Engineer: The target is the PTS EIIB type-2 domain-containing protein from Actinomycetes.

Target sequence: MIQIATVCGMGLGTSMMLANQVRAMCEDAGIAAKVQPVDLGSFKSQPSDIVVTTTAMAKNVEGTKAVVVLIDNLIDKNEVKTKVMAAVDEFNNR

Starting nanobody, numbered sequentially along the chain: QWQLVESGGGLVQAGGSLRLSCTASGFTFSSASNGWYRQTAGNEREWVAFITRSGRTFYADSVKGRFTISRDNAKNTVYLQMNSLKPEDTAVYYCATHVAEGGILTDYWGQGTPVTVSS

Modelled complex:
Amino acid sequence: MIQIATVCGMGLGTSMMLANQVRAMCEDAGIAAKVQPVDLGSFKSQPSDIVVTTTAMAKNVEGTKAVVVLIDNLIDKNEVKTKVMAAVDEFNNR
Amino acid sequence: QWQLVESGGGLVQAGGSLRLSCTASGFTFSSASNGWYRQTAGNEREWVAFITRSGRTFYADSVKGRFTISRDNAKNTVYLQMNSLKPEDTAVYYCATHVAEGGILTDYWGQGTPVTVSS
Repeated sequence: MIQIATVCGMGLGTSMMLANQVRAMCEDAGIAAKVQPVDLGSFKSQPSDIVVTTTAMAKNVEGTKAVVVLIDNLIDKNEVKTKVMAAVDEFNNR
Repeated sequence: QWQLVESGGGLVQAGGSLRLSCTASGFTFSSASNGWYRQTAGNEREWVAFITRSGRTFYADSVKGRFTISRDNAKNTVYLQMNSLKPEDTAVYYCATHVAEGGILTDYWGQGTPVTVSS
């Protein structure tokens, strides 16, 4: 089961909202994933397979072995869906 | 510096077929996954189909059995074969390419090609 972390600098509530969007997309696409919101302070202690965060947070997640997804517009559900599907594909082909 | 160009849209009667093409210039699809999306006026863009780097395909429930996504890496082109078209399929269709660059996924979008299905 793929482990997906959502990380946002605007607090845990925003990362929870993003996690809900990612979880819904995975269910709709038939992707087996565990999606969890993670605050930035806990990120390095909770390894994941895929990290979904914002472009502004890119430096804060450097050094991870996870596939990194950078979201430019959090309200663009198509951006989120597109990039997460591509990240799952990238992870599965490692 | 590189771009995606969709083509093959147009007007077709219900029950008919169209084949959309999306051609990349400036890079190759061999390390990318691709998707098709569609949008009607006043609505959010809707995911339609997705093809992985290895060639696995996924479809939205509304198009399963009628649409087929495929890719020709030698021609740097992704296709959407649309059969048994319905008026509800009327939309602007967009292709997207998803490329991993240094462990970070980057998305590229085409300009869209309009499809109208008349009843």

Analyst: All structures and binding outcomes here are computational predictions, and none has been measured.

Engineer: The first trial is G103K, in the binder's CDR3. What happens?

Analyst: It is expected to reduce affinity, so the start remains the incumbent. Neither design can be placed reliably on the target, leaving no contacts to explain why.

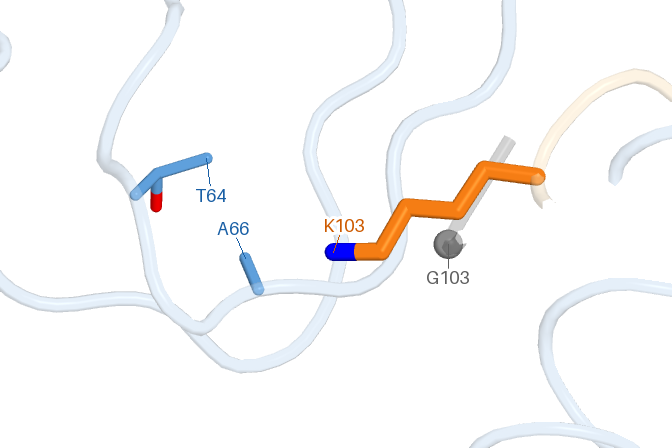
G103K near target Thr64 and Ala66, with the old side chain gray, the new one orange and target residues blue. Throughout, dashed lines are the polar contacts of just the one model drawn; only those that persist from model to model count as bonds in the text.

Engineer: What about F50Y, in CDR2?

Analyst: This mutation is also expected to reduce affinity. It adds a hydroxyl to the ring, but with the binding geometry still uncertain, the cause is unclear.

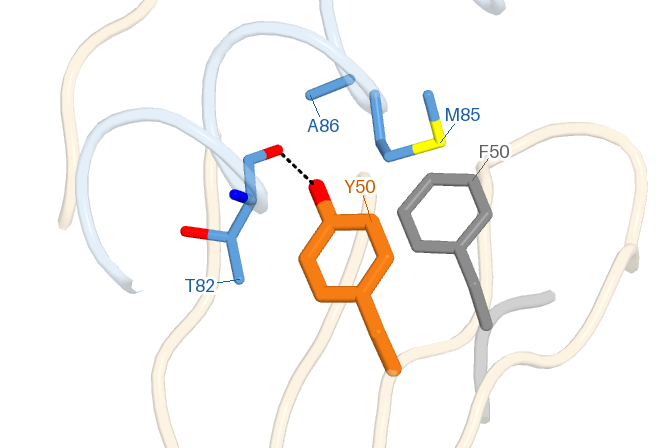
F50Y with target Thr82, Met85 and Ala86.

Engineer: And L105I, in CDR3?

Analyst: It is expected to enhance affinity and gives the new incumbent. The binder now has a credible pose, with Ile105 against target Val67, Lys83, Ala86 and Ala87, and its backbone hydrogen-bonded to that of target Val68. Isoleucine branches closer to the backbone than leucine, which may favor an extended conformation beside the target's strand.

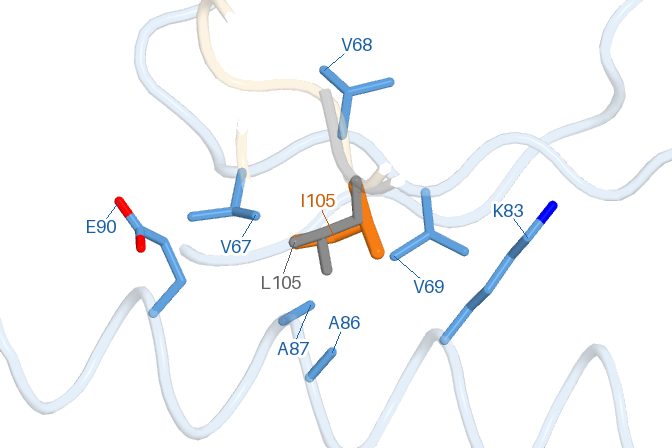
L105I among target Val67, Val68, Lys83, Ala86 and Ala87.

Engineer: With Ile105 carried forward, how does R53Y+R56S+G103Q fare, across CDR2 and CDR3?

Analyst: The combination is expected to reduce affinity sharply. In the incumbent, binder Arg53 forms a salt bridge with target Glu90, Arg56 grazes target Ala29 and Gly30, and Gly103 pairs with the backbone of target Val68. The variant has no dependable pose, and this trial cannot apportion blame.

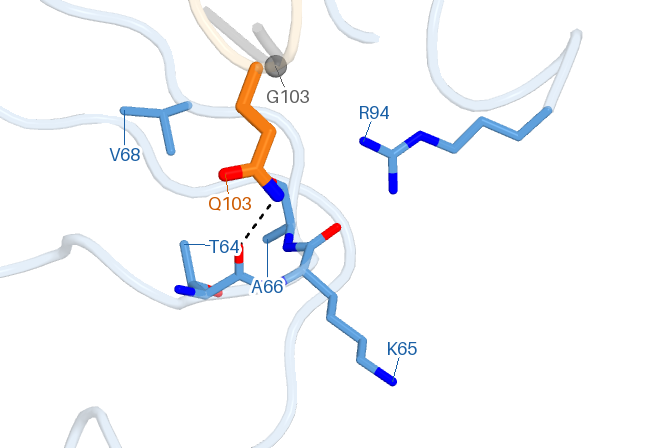
G103Q near target Thr64, Lys65, Ala66, Val68 and Arg94.

Engineer: What does G103T do alone?

Analyst: It is expected to reduce affinity. The backbone bond to target Val68 survives, but binder Ser33 loses its packing against target Ala86 and its hydrogen bond to Asp89, while binder Ile105 leaves target Lys83. A side chain here may shift how the binder sits.

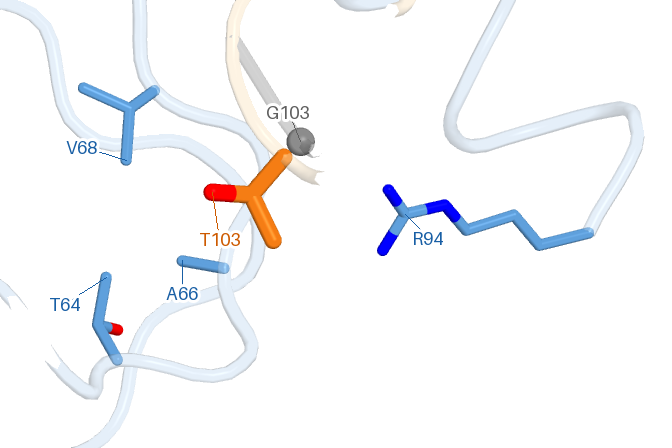
G103T beside target Thr64, Ala66, Val68 and Arg94.

Engineer: How about S33A, in CDR1?

Analyst: Predicted affinity is about unchanged, so serine stays. Alanine still rests against target Ala86 but lacks the hydroxyl that bonds to target Asp89, suggesting that this bond contributes little.

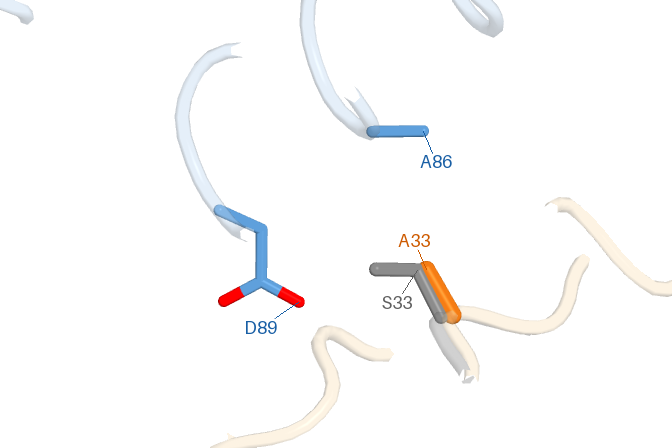
S33A with target Ala86 and Asp89.

Engineer: What happens with I105E?

Analyst: A large reduction in affinity is expected, and the pose becomes unreliable. Isoleucine fills a mostly nonpolar patch formed by target Val67, Ala86 and Ala87. Burying a carboxylate there would probably cost more than nearby target Lys83 could repay.

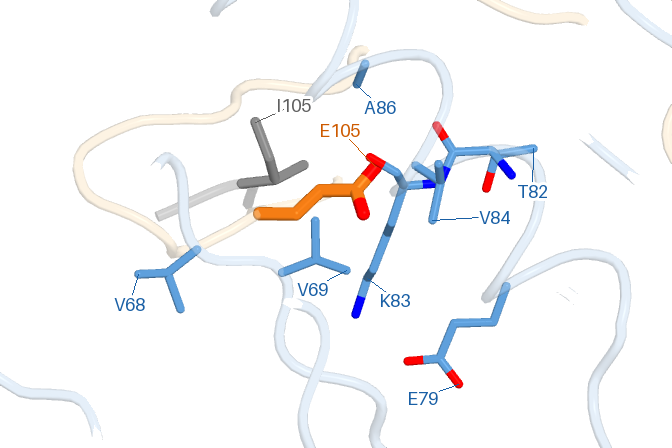
I105E laid onto the earlier design's pose, near target Val68, Val69, Lys83 and Ala86.

Engineer: And G103R?

Analyst: That is expected to reduce affinity. Arginine keeps the backbone pairing with target Val68 and adds packing and a hydrogen bond to target Lys65, but brings its positive charge close to target Arg94. Binder Trp47 also loses target Thr82, and binder Ile105 loses target Lys83. Since lysine, threonine and arginine all trail glycine, its small size or backbone freedom may matter more than charge.

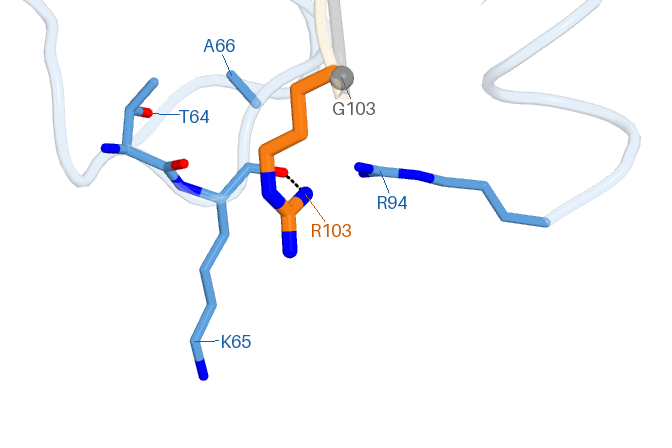
G103R near target Thr64, Lys65, Ala66 and Arg94.

Engineer: What about R53Y by itself?

Analyst: It is expected to reduce affinity greatly. Binder Arg53 pairs with target Glu90, lies against Asn93 and bonds through its backbone to Asp89, whereas tyrosine yields no trustworthy pose. Its large neutral ring may fit this acidic stretch of helix poorly. This mutation could suffice to explain the earlier triple's result.

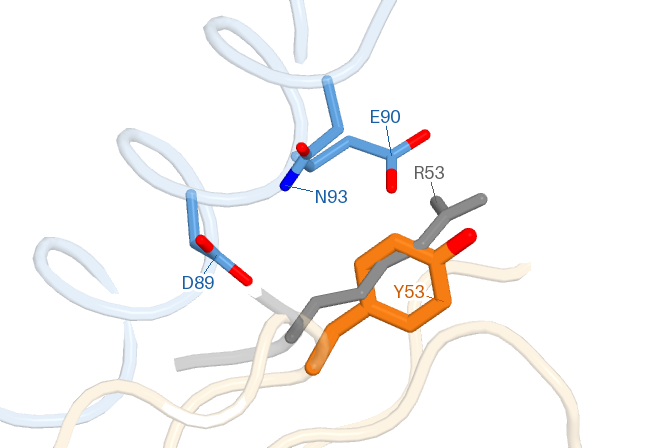
R53Y with target Asp89, Glu90 and Asn93.

Engineer: How does F58N, in CDR2, compare?

Analyst: It is expected to enhance affinity and is carried forward. The smaller, polar asparagine keeps contact with target Met85 but gives up Ala29. Binder Arg53 gains a salt bridge to target Asp89 and packing against Glu90, although binder Ser33 and Asp107 lose contacts. Removing the ring may let CDR2 settle better against the helix.

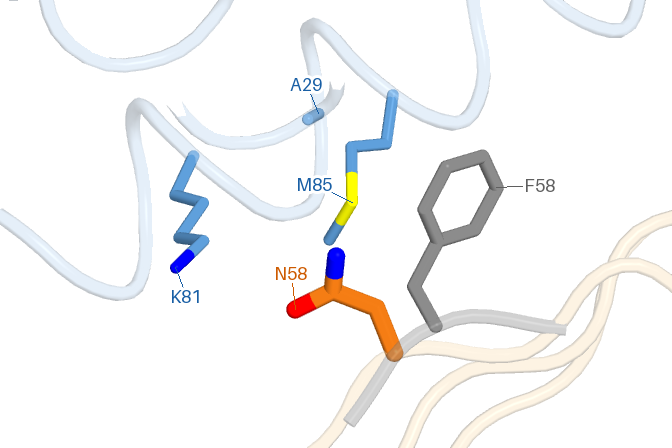
F58N near target Ala29, Lys81 and Met85.

Engineer: What does F50H do on that incumbent?

Analyst: It is expected to reduce affinity substantially. Binder Phe50 covers target Met85 and Ala86, while histidine meets target Thr82 instead. Binder Trp47 also loses target Met85, and binder Arg53 its salt bridge to target Asp89. Together with F50Y, this suggests that polar groups suit the position poorly.

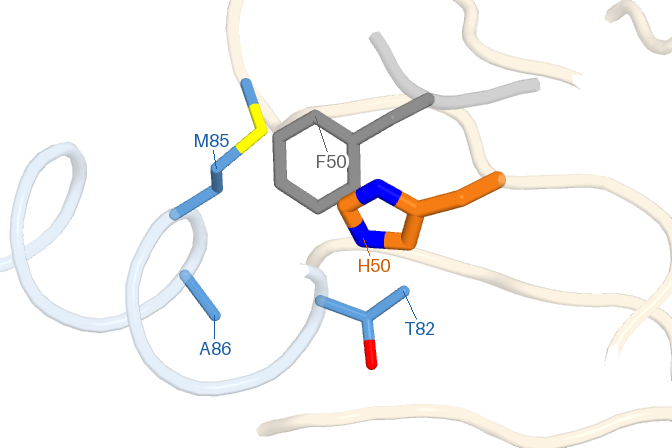
F50H beside target Thr82, Met85 and Ala86.

Engineer: And T52H, also in CDR2?

Analyst: Reduced affinity is expected. Threonine rests against target Asp89, and histidine adds a hydrogen bond to it and contact with target Met85. However, binder Arg53 loses its salt bridge to Asp89 and its packing against target Glu90, so the local gain may come at a neighbor's expense.

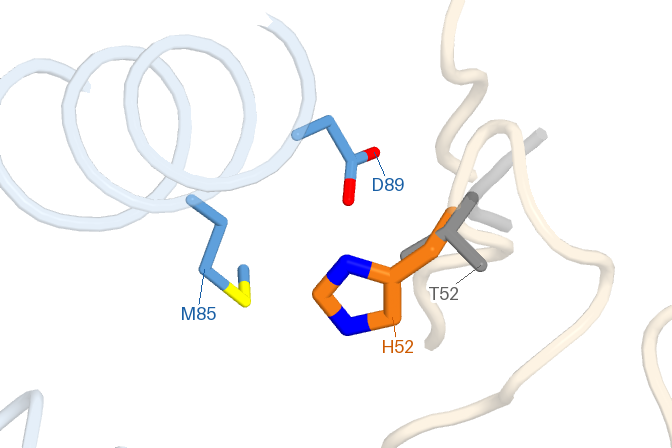
T52H with target Met85 and Asp89.

Engineer: How does S33M+H98Y+D107Q fare, across CDR1 and CDR3?

Analyst: The set is expected to enhance affinity and becomes the incumbent. Where binder Ser33 touched target Asp89, Met33 spreads over target Thr82, Met85 and Ala86. Binder Tyr98 keeps histidine's contact with target Ala86 and adds Thr82, while Gln107, like the aspartate, only brushes target Lys83. Elsewhere, binder Asn58 gains a hydrogen bond to target Lys81, and some framework packing is lost. Fuller coverage of the helix is a plausible reason, but no single mutation can take the credit.

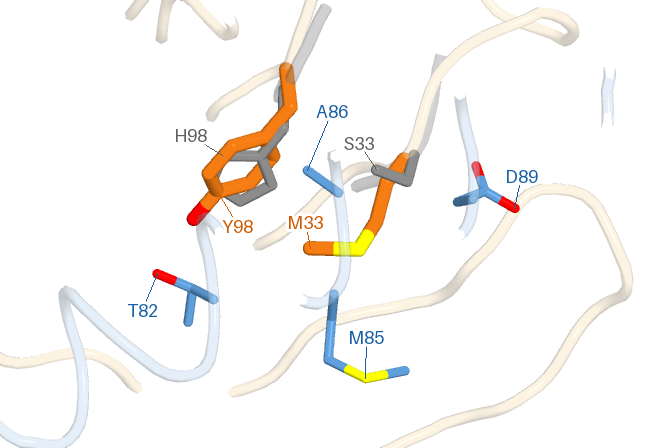
S33M and H98Y with target Thr82, Met85, Ala86 and Asp89.

Engineer: From there, what about M33W+T52H+I104M?

Analyst: This trial is expected to reduce affinity sharply. Binder Trp33 reaches target Asp89 and Glu90 in place of Thr82 and Met85, and binder His52 contacts target Met85 instead of Asp89. In CDR3, Met104 retains isoleucine's contacts with target Val68 and Leu70. Binder Arg53 loses its hold on Asp89, perhaps crowded by the new rings, though the effects cannot be separated.

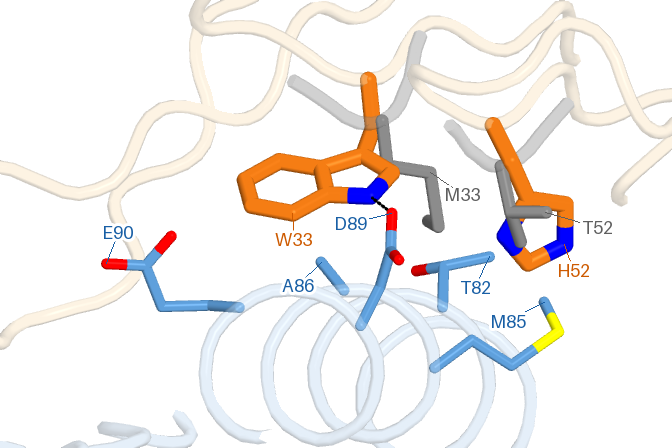
M33W and T52H near target Thr82, Met85, Ala86, Asp89 and Glu90.

Engineer: And M33A+A100R+I105L?

Analyst: Here too, a large reduction in affinity is expected. Binder Ala33 keeps only target Ala86, and Leu105 trades target Val67 for Lys83. In CDR3, Arg100 retains alanine's contact with target Glu90, adds Val67 and bonds to the backbone of target Lys65 and Ala66. Those additions apparently fail to offset the lost packing, but each mutation's share is unknown.

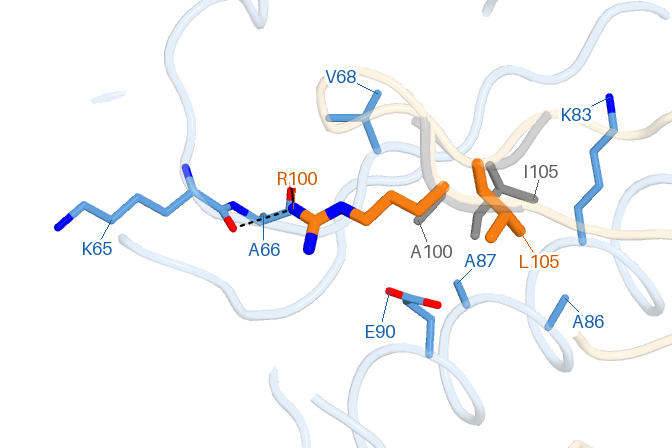
I105L and A100R with target Lys65, Ala66, Lys83, Ala86, Ala87 and Glu90.

Engineer: What does T52R do?

Analyst: It is expected to reduce affinity greatly. Despite its opposite charge, arginine only skims target Asp89, where threonine packed, along with target Ala29 and Met85. Binder Met33 loses target Thr82, and binder Asn58 its bond to target Lys81. As with histidine, the side chain may simply be too large.

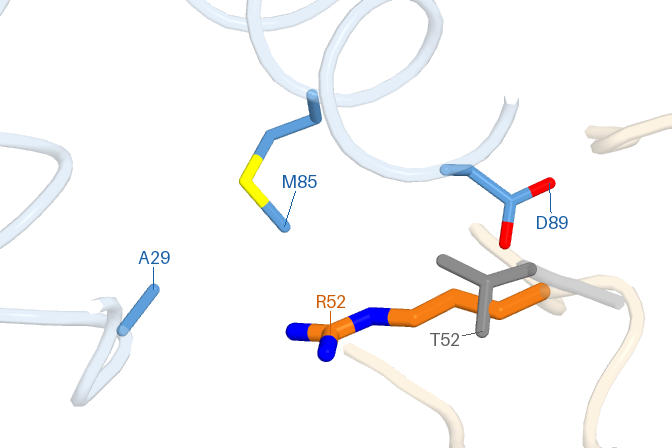
T52R near target Ala29, Met85 and Asp89.

Engineer: How about F50I+R56K+Q107R?

Analyst: Affinity is expected to stay about the same, and the incumbent stands. Binder Ile50 preserves the nonpolar contact with target Met85. Binder Lys56 loses arginine's hydrogen bond to the backbone of target Ala29, and binder Arg107 sits near the like charge of target Lys83. These effects may be small or may cancel.

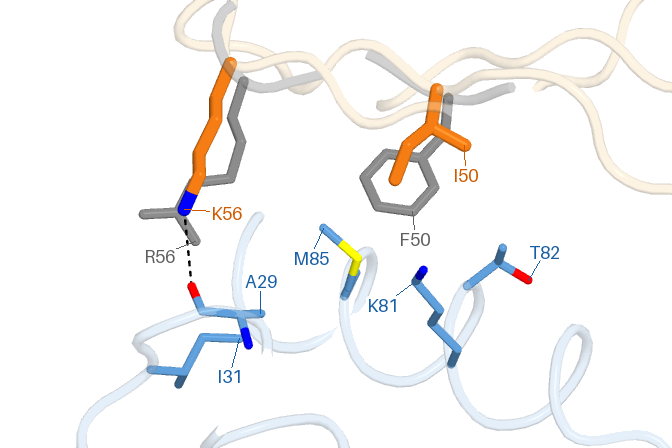
F50I and R56K with target Ala29, Ile31, Lys81, Thr82 and Met85.

Engineer: And R53H?

Analyst: Little change in affinity is expected, so arginine stays. Histidine gives up the salt bridges to target Asp89 and Glu90, but keeps the backbone bond to Asp89 and adds hydrogen bonds to Asp89 and target Asn93. The backbone of binder Ser31 also bonds to Asn93. Well-placed hydrogen bonds seem able to replace the salt bridges, so lost charge alone is unlikely to explain tyrosine's result.

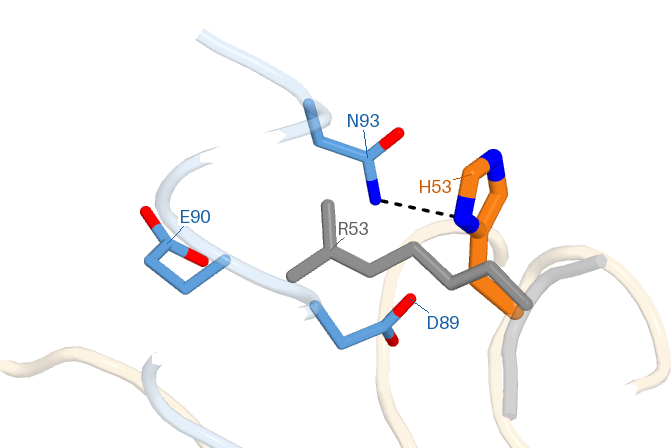
R53H with target Asp89, Glu90 and Asn93.

Engineer: Which design ranks highest overall?

Analyst: The one carrying S33M+F58N+H98Y+L105I+D107Q. Its interface is confidently predicted, and together these mutations are expected to enhance affinity greatly over the start.

Final sequence: QWQLVESGGGLVQAGGSLRLSCTASGFTFSSAMNGWYRQTAGNEREWVAFITRSGRTNYADSVKGRFTISRDNAKNTVYLQMNSLKPEDTAVYYCATYVAEGGIITQYWGQGTPVTVSS

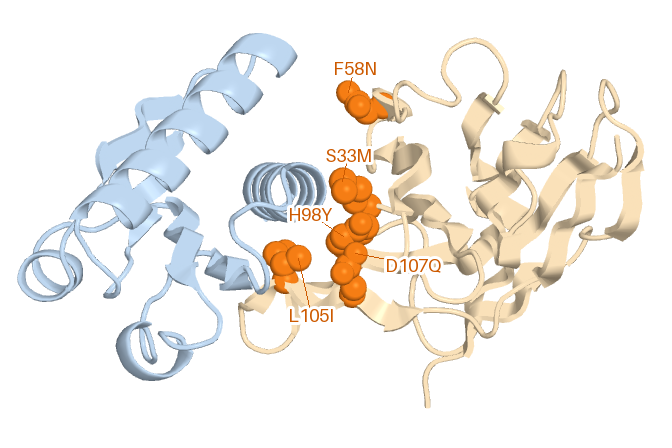
The whole final complex, with the target pale blue, the binder pale orange and side chains that differ from the start as orange spheres.

Engineer: What does this target want from a binder?

Analyst: The predictions favor a CDR3 that pairs its backbone with target Val68. That means glycine at binder position 103, a nonpolar residue at 104 over target Val68 and Leu70, and isoleucine at 105 between the target's strand and helix.

Over target Thr82, Met85 and Ala86, they favor nonpolar and aromatic coverage from binder Met33, Phe50 and Tyr98, although Met33 and Tyr98 enter only as part of a set. In the binder's framework, Tyr37 bonds to target Thr82, and Trp47 lies against target Asn78, Lys81 and Thr82.

Around target Asp89, Glu90 and Asn93, they favor a compact threonine at binder position 52 and a hydrogen-bonding arginine or histidine at 53. At binder position 58, near target Lys81, asparagine is preferred to phenylalanine.

In the binder, the predictions argue against a side chain at 103, glutamate at 105, polar rings at 50, bulk at 52 and tyrosine at 53. They also favor judging each new contact by what its neighbors lose.